The target was a phosphopantetheine-binding protein from Streptomyces.

Target sequence: MTQESATEASLTHQTLEVLLRIHREVLDTEQVRGADNFFDRGGNSLLGIQVTRRIRSEFGVRVPAKAVFAAASLQDLAAVVAAARVEGARP

Starting nanobody, numbered sequentially along the chain: QVQLVESGGGLVQPGGRLRLSCAASGFTFDIALTQWYRQSPGTERELVAAITSSGSRTDYGDSVKGRFTISRDNAKTTVYLEMNSLKPEDTATYYCSAVESLDIYWGRGTQVTVSS

The predicted pose of the binder on its target:
């Protein structure tokens, strides 16, 4: 069974799937989809900071809270996080 | 102004091949990570492949690993997706994407249809 290992982390569904889970947990709602905007689903600056901490915990990458606030959708945020994961991966 | 223009899509039989191109302009391509995404009607957009700004690292979705190859030519500011052994499940609109710092840019997409 695959553990939540950084070495097995795929750039595909996994980044968006994990971000959806993080947002559902942080925003305390199941009504979050890839096309949704963080603030439209009840996000605020404190919750955005919590999201960045979960991103670091889950993916091992540092993404500033500004990226969470600026993303038009979770799909956009997922692309930014995926880029950070690729840039930070060791050869 | 930022532009990402995909081309090379089309109709192909199962087992066939296609090469997608994405011509980029209006941003600093040399420092941007580039990606290919795809989306079928009724589904979430999924990441297919990514390549670092220098081309030194690539990554792929599990469903396309071994069949698709992403590459880039920084002199031409173009990113490519070579698609081999195409399956009906690969049918989707394919989008080019670039991440420059915190900014993400999207192309309009090119349709790939794999059908008998």
């Amino acid at each position: 069974m695959t553990q939540e290992s950084a070495t097995e982390a795929s750039l595909t569904h996994q980044t968006l799937e994990v971000l959806l889970r993080i947002h559902r947990e942080v925003l305390d709602t199941e009504q979050v989809r890839g096309a949704d905007n963080f603030f439209d689903r009840g996000g605020n600056s404190l919750l955005g900071i919590q999201v960045t901490r979960r991103i670091r915990s889950e993916f091992g990458v540092r993404v500033p809270a500004k990226a969470v606030f600026a993303a038009a959708s979770l799909q956009d945020l997922a692309a930014v996080v995926a880029a950070a994961r690729v840039e930070g991966a060791r050869p | 102004q930022v532009q990402l223009v995909e081309s090379g899509g089309g109709l192909v039989q199962p087992g066939g091949r296609l090469r997608l191109s994405c011509a980029a302009s209006g941003f600093t391509f040399d420092i941007a990570l580039t990606q290919w995404y795809r989306q079928s009607p009724g589904t979430e957009r999924e990441l297919v492949a990514a390549i670092t700004s220098s081309g030194s690292r690539t990554d792929y979705g599990d469903s396309v690993k071994g069949r698709f190859t992403i590459s880039r030519d920084n002199a031409k500011t173009t990113v490519y997706l070579e698609m081999n052994s195409l399956k009906p499940e690969d049918t989707a609109t394919y989008y080019c994407s670039a991440v420059e710092s915190l900014d993400i840019y999207w192309g309009r997409g090119t349709q790939v249809t794999v059908s008998s």

All structures were modeled, and every effect on binding is a prediction rather than a measurement.

The first variant, L33→I/L102→E in the binder's CDR1 and CDR3, was predicted to reduce affinity. Neither it nor the starting design adopted a reliable pose, so contacts could not explain the difference. The starting design remained the baseline, the best design so far.

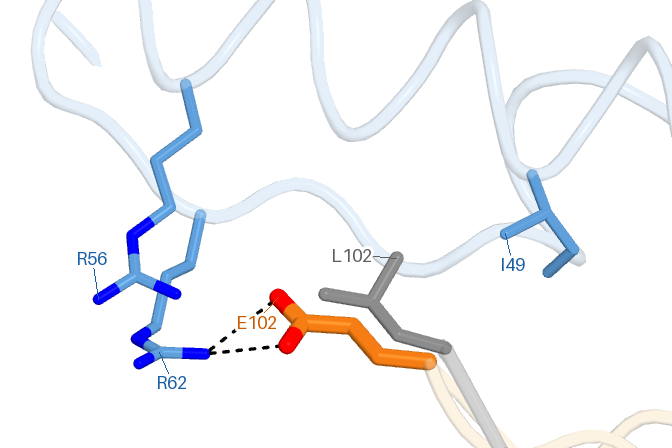
L102→E near target I49, R56 and R62, with the old binder overlaid on the new pose (old side chain gray, new orange, target residues blue). The close-ups each come from a single predicted structure, whose polar contacts are dashed; only those that persist from model to model count as bonds in the text.

The predicted outcome of L33→I/L102→Y was a large gain in binding, and this variant became the baseline. A defined pose emerged, with I33 against target helix residues A83 and E87, and Y102 against target V63, P64, A67 and V80. Only position 102 differed from the preceding variant, suggesting that this nonpolar patch suited an aromatic ring far better than a carboxylate.

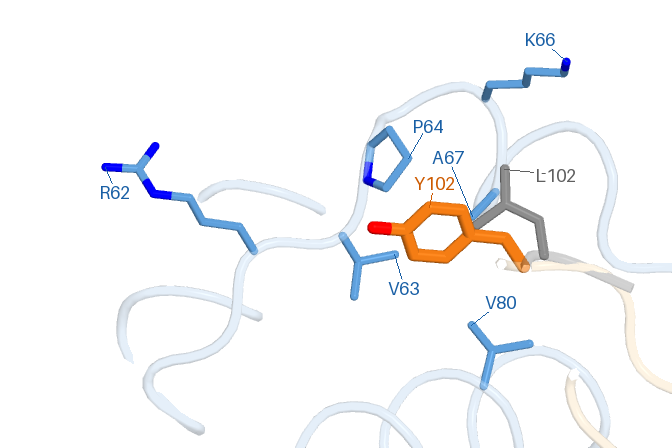
L102→Y with target R62, V63, P64, K66, A67 and V80.

T52→S/S101→N, in CDR2 and CDR3, yielded a binder expected to grip more firmly, and both edits were carried forward. Residue 52 moved its contact from target V86 to E87, while N101 only grazed target K66. Binder S53 gained hydrogen bonds to E87 and Q35 met target A83, although D59 lost contact with target T12. Removing threonine's methyl group may have let CDR2 settle closer, but neither edit was tested alone.

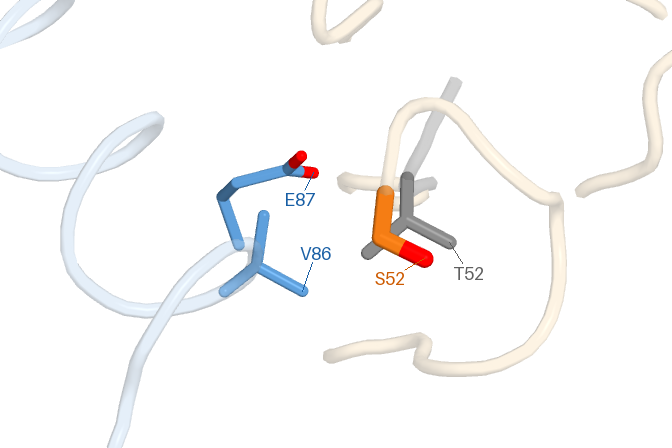
T52→S with target V86 and E87.

I33→Y/Y102→F sharply reduced predicted binding and was discarded. No reliable pose remained. In the baseline, I33 lay against target A83 and E87, and Y102 supplemented its packing with a hydrogen bond to the target R62 backbone. Phenylalanine could not make that bond, and tyrosine may have been too bulky at 33.

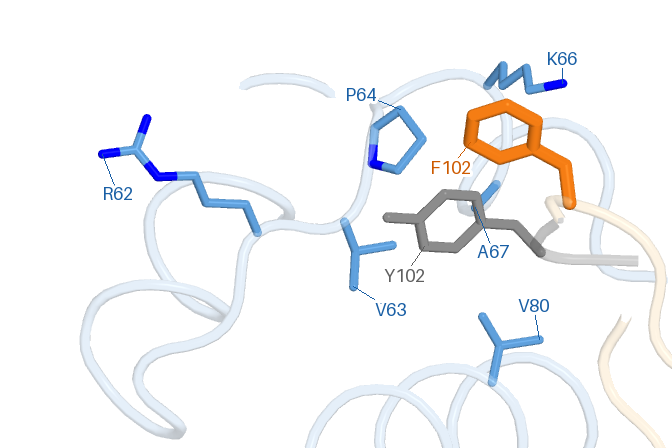
Y102→F overlaid on the baseline pose, with target R62, V63, P64 and V80.

S54→D/I104→L, in CDR2 and CDR3, appeared to help binding in the model and became the baseline. Whereas S54 had no stable contact, D54 formed a salt bridge with target loop residue R90. L104 covered target D76, A79 and V80 just as isoleucine had. The new charge pair was the more evident explanation, although the edits were not separated.

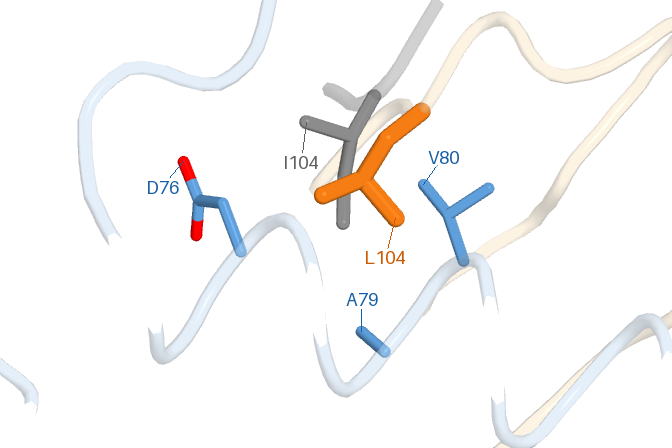
I104→L with target D76, A79 and V80.

With I33→L/Y102→L, the binder ended up with much weaker predicted binding, and the baseline stood. L33 touched target A83 and V86 instead of A83 and E87. L102 retained target P64 and V80 but lost V63 and the bond to R62. Binder Q35 and Y37 also lost hold of target A79, and S52 of E87, suggesting that the two starting leucines seated the whole interface less well.

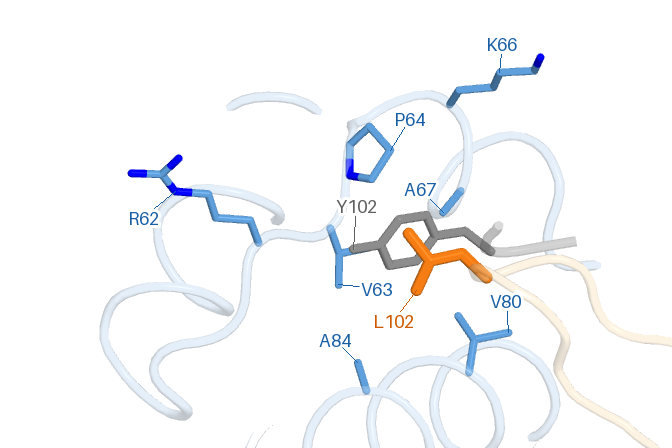
Y102→L with target R62, V63, P64 and V80.

The CDR2 variant S53→T/D59→E was predicted to be affinity-reducing and was not kept. T53 preserved the hydrogen bonds to target E87 and added packing. In this baseline, D59 hydrogen-bonded to the target's S10–T12 loop through side-chain and backbone atoms, whereas E59 merely rested against target L11 and V86. Despite its identical charge, glutamate was probably too long for that network.

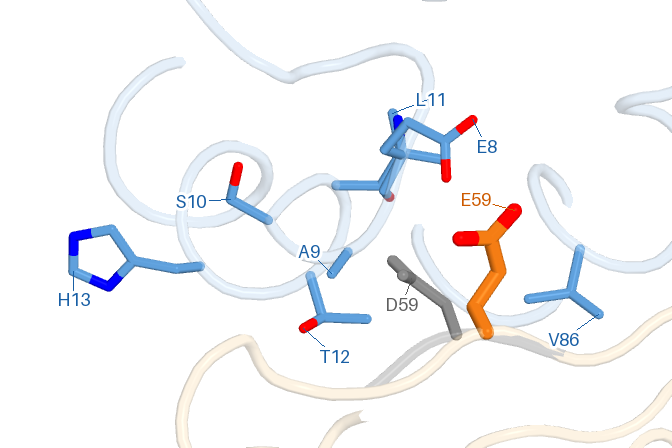
D59→E with target S10, L11, T12 and V86.

The computed outcome of D54→G/N101→K was a loss of binding, so the baseline was retained. Glycine gave up the salt bridge to target R90, and K101 lacked even asparagine's marginal contact with target K66. The missing charge pair was a plausible cause, although placing one lysine near another may also have cost something.

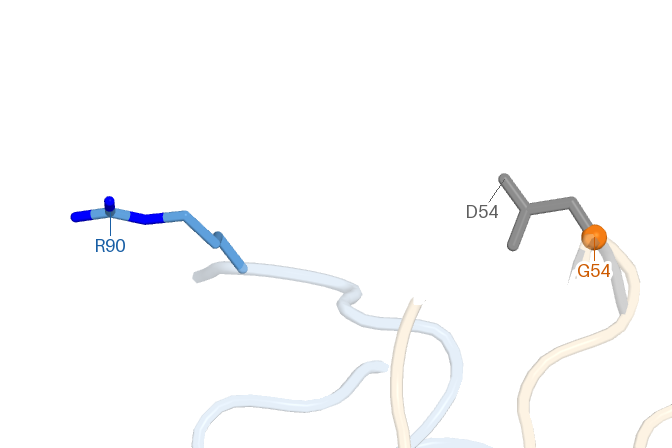
D54→G with target R90.

I51→L/D103→L, in CDR2 and CDR3, gave a binder expected to hold the target far less firmly and was dropped. Residue 51 only brushed target V86 before and after, and L103 lost aspartate's faint contact with target K66. These small changes did not explain so large an effect.

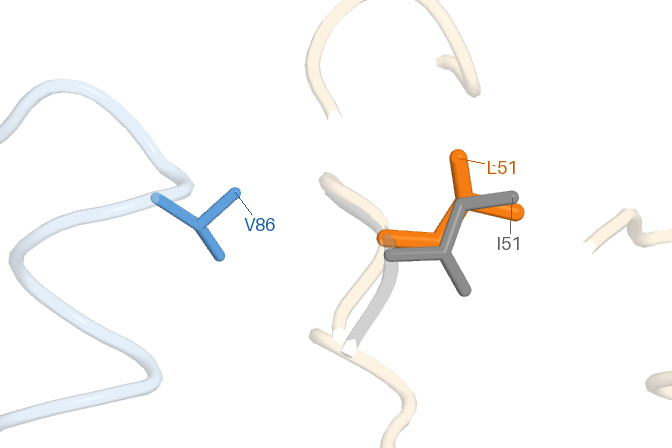
I51→L with target V86.

R57→L/Y102→D greatly weakened modeled binding and was rejected. The pose became unreliable. R57, in CDR2, had hydrogen-bonded to the target A89 backbone, which a leucine side chain could not do. Aspartate at 102 replaced the ring on target V63, P64 and V80 with a charge that was probably costly to bury.

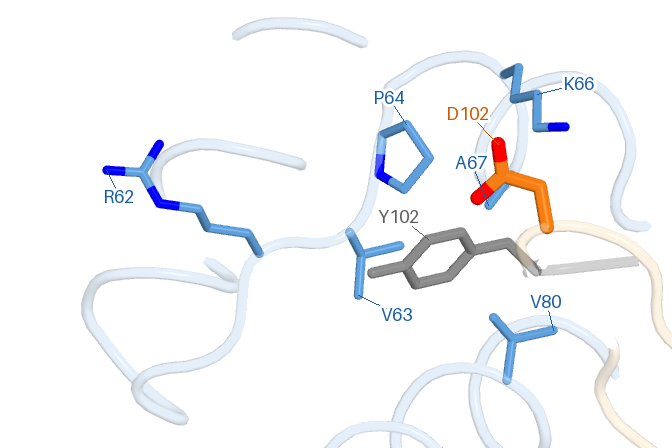
Y102→D overlaid on the baseline pose, with target R62, V63, P64 and V80.

The CDR2 pair S52→V/S56→W seemed to hurt predicted binding severely and was not adopted. W56 lay against target A89, R90 and P91, where serine had only skimmed R90. However, V52 loosened the contact with target V86 and E87, binder S53 lost its bonds to E87, and Q35 lost its bond to target A79. The added bulk may have lifted CDR2 off the helix.

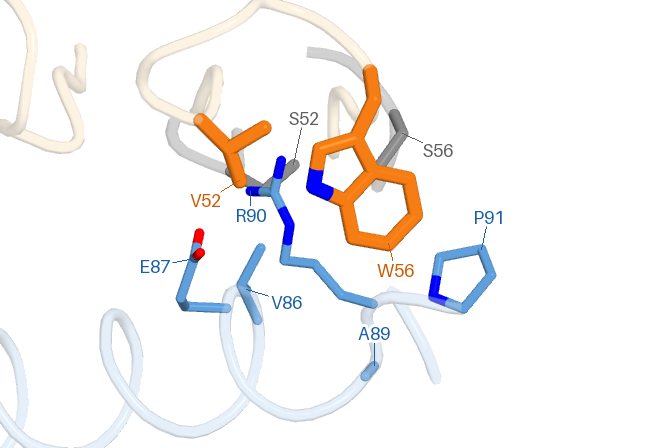
S56→W/S52→V with target V86, E87, A89, R90 and P91.

As for S53→R/R57→K, the binder was expected to bind worse, and the baseline held. R53 replaced serine's side-chain hydrogen bond to target E87 with a salt bridge. K57 kept the bond to the target A89 backbone, added one to E87, and lay against A89 and P91. These richer contacts did not account for the decline.

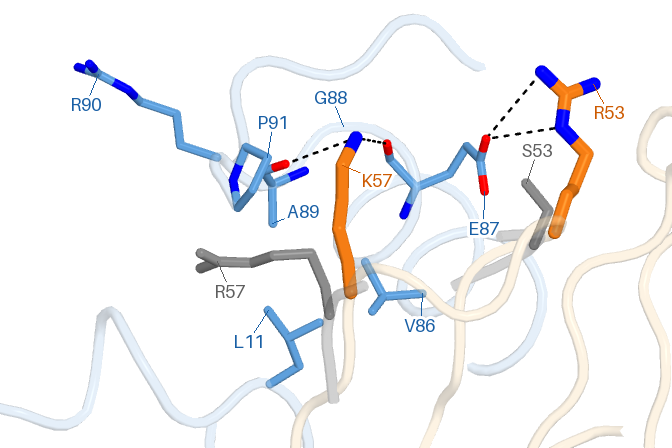
R57→K/S53→R with target E87, A89 and P91.

A50→W/N101→E was predicted to be strongly affinity-reducing and was discarded. No dependable pose was found. A50, in CDR2, had sat directly against target V86, probably leaving no room for tryptophan. N101 had been peripheral, though a contribution from glutamate could not be excluded.

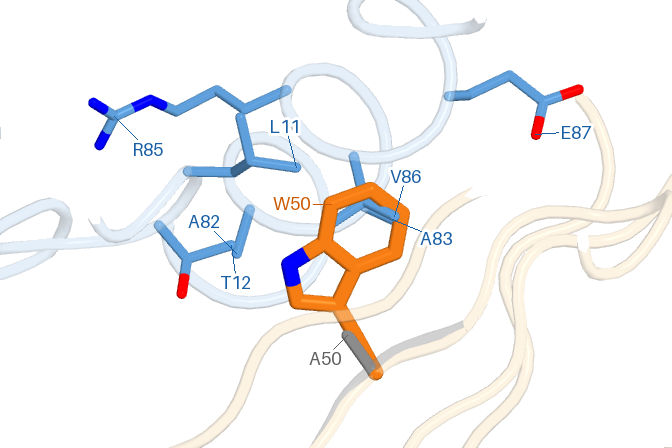
A50→W overlaid on the baseline pose, with target A83, V86 and E87.

The predicted result of Y102→F/D103→Y was a loss of binding, leaving the baseline in place. F102 still covered target V63, P64 and V80 but lacked the bond to R62, while Y103, like aspartate, only grazed target K66. The missing hydroxyl may have mattered. Because phenylalanine supported a pose here, the earlier collapse with I33→Y/Y102→F pointed more toward Y33.

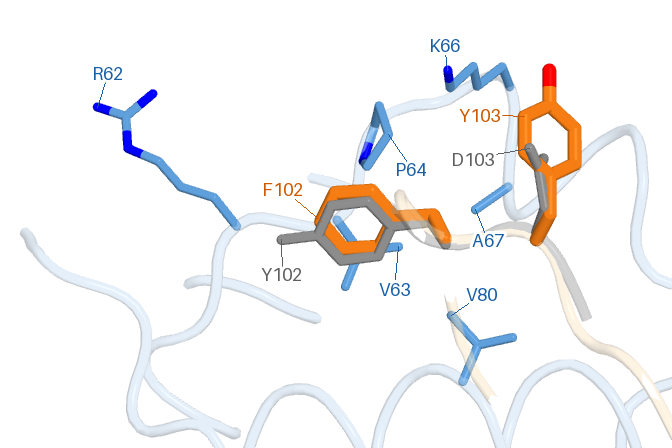
Y102→F/D103→Y with target R62, V63, P64, K66 and V80.

R57→G/Y102→Q produced a binder with a weaker modeled grip and was set aside. G57 lost the bond to target A89, and Q102 kept target P64 and V80 but neither V63 nor R62. New contacts from binder R45 to target Q75 and binder S52 to target R90 apparently did not compensate.

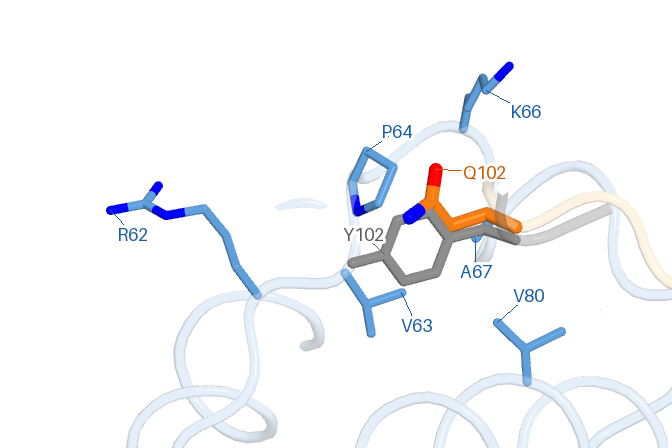
Y102→Q with target R62, V63, P64 and V80.

A50→L/V99→W cut predicted binding substantially and was not retained. The model no longer settled on a pose. A50 had fitted against target V86, and V99, in CDR3, against target V80 and A83. Both edits enlarged side chains facing the helix, so either could have caused crowding.

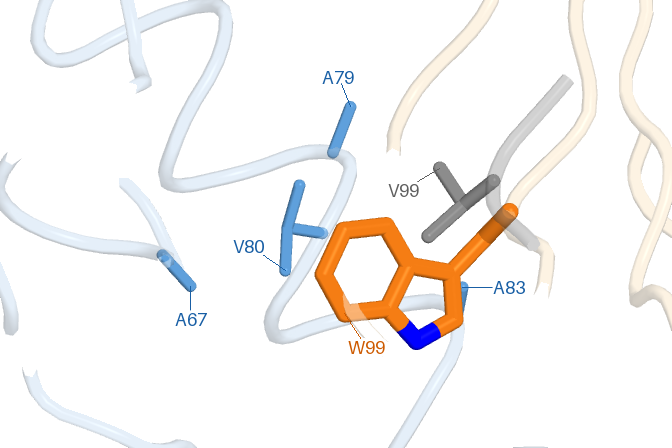
V99→W with target A67, A79, V80 and A83.

S56→L/Y102→I appeared to hurt binding in the model, and the baseline was unchanged. L56 lost serine's slight contact with target R90. I102 kept target P64 and met K66 and A67, but gave up V63, V80 and the bond to R62. Hydrophobicity alone seemed unable to replace tyrosine's shape and hydroxyl.

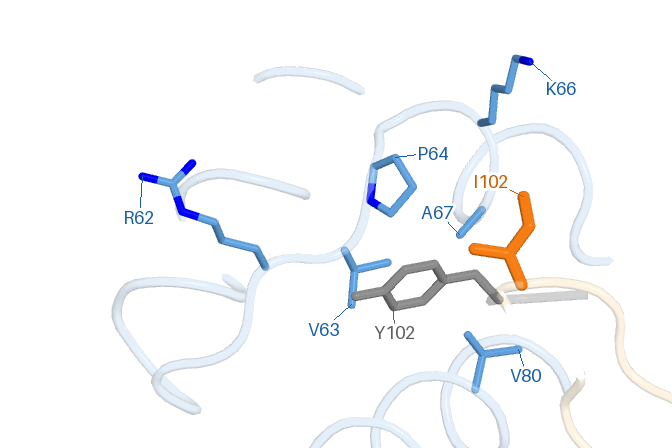
Y102→I with target R62, V63, P64, K66, A67 and V80.

With S56→L/D59→S, predicted binding ended up far worse, and the variant was dropped. L56 again made no lasting contact. S59 only brushed target T12 and V86, forfeiting aspartate's hydrogen bonds to the S10–T12 loop. Serine was probably too short and lacked the carboxylate to sustain them.

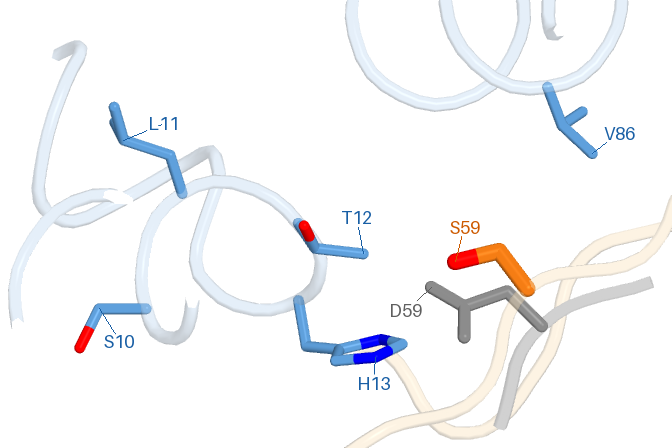
D59→S with target S10, L11, T12 and V86.

Q35→R/S53→T, in CDR1 and CDR2, was predicted to lower affinity greatly and was rejected. R35 kept glutamine's bond to the target A79 backbone and added a salt bridge to target E8, but the pose shifted. T53 lost target E87, as did S52, while binder Y37 left target A79 and D59 left target L11. Since T53 had held E87 in an earlier variant, the long arginine was the likelier source of displacement.

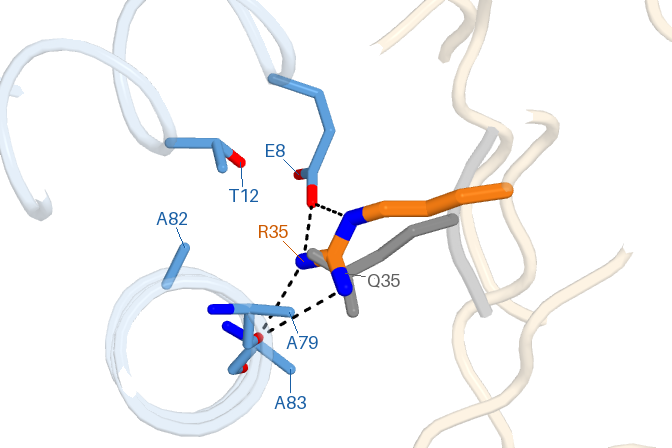
Q35→R with target E8, T12, A79 and A83.

The best design overall carried L33→I/T52→S/S54→D/S101→N/L102→Y/I104→L. It had a confidently modeled interface and was predicted to bind far better than the starting nanobody.

Final sequence: QVQLVESGGGLVQPGGRLRLSCAASGFTFDIAITQWYRQSPGTERELVAAISSDGSRTDYGDSVKGRFTISRDNAKTTVYLEMNSLKPEDTATYYCSAVENYDLYWGRGTQVTVSS

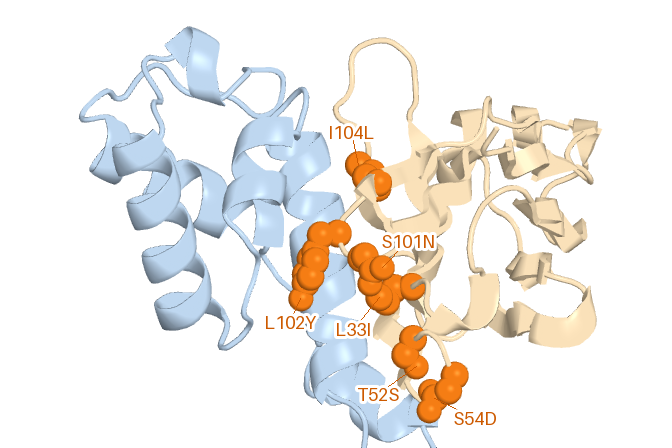
The final complex, with the target pale blue, the binder pale orange and side chains differing from the start shown as orange spheres.

The predictions favored a binder that fitted closely along the target's D76–E87 helical surface with compact side chains: I33, A50, S52, V99 and L104. Binder Q35 and Y37 supported this fit at target A79, and framework W106 hydrogen-bonded to target D76. Tyrosine was preferred at 102, where it both covered target V63, P64 and V80 and bonded to the R62 backbone. Precisely placed polar groups secured the edges: binder D59 at the target's S10–T12 loop, S53 at E87, D54 at R90 and R57 at A89. The predictions argued against extra bulk at 33, 35, 50, 52 or 99, an acidic residue at 102, and a longer or shorter side chain at 59, although these edits were all tested in pairs. New contacts were not favored when they came at the expense of the existing fit.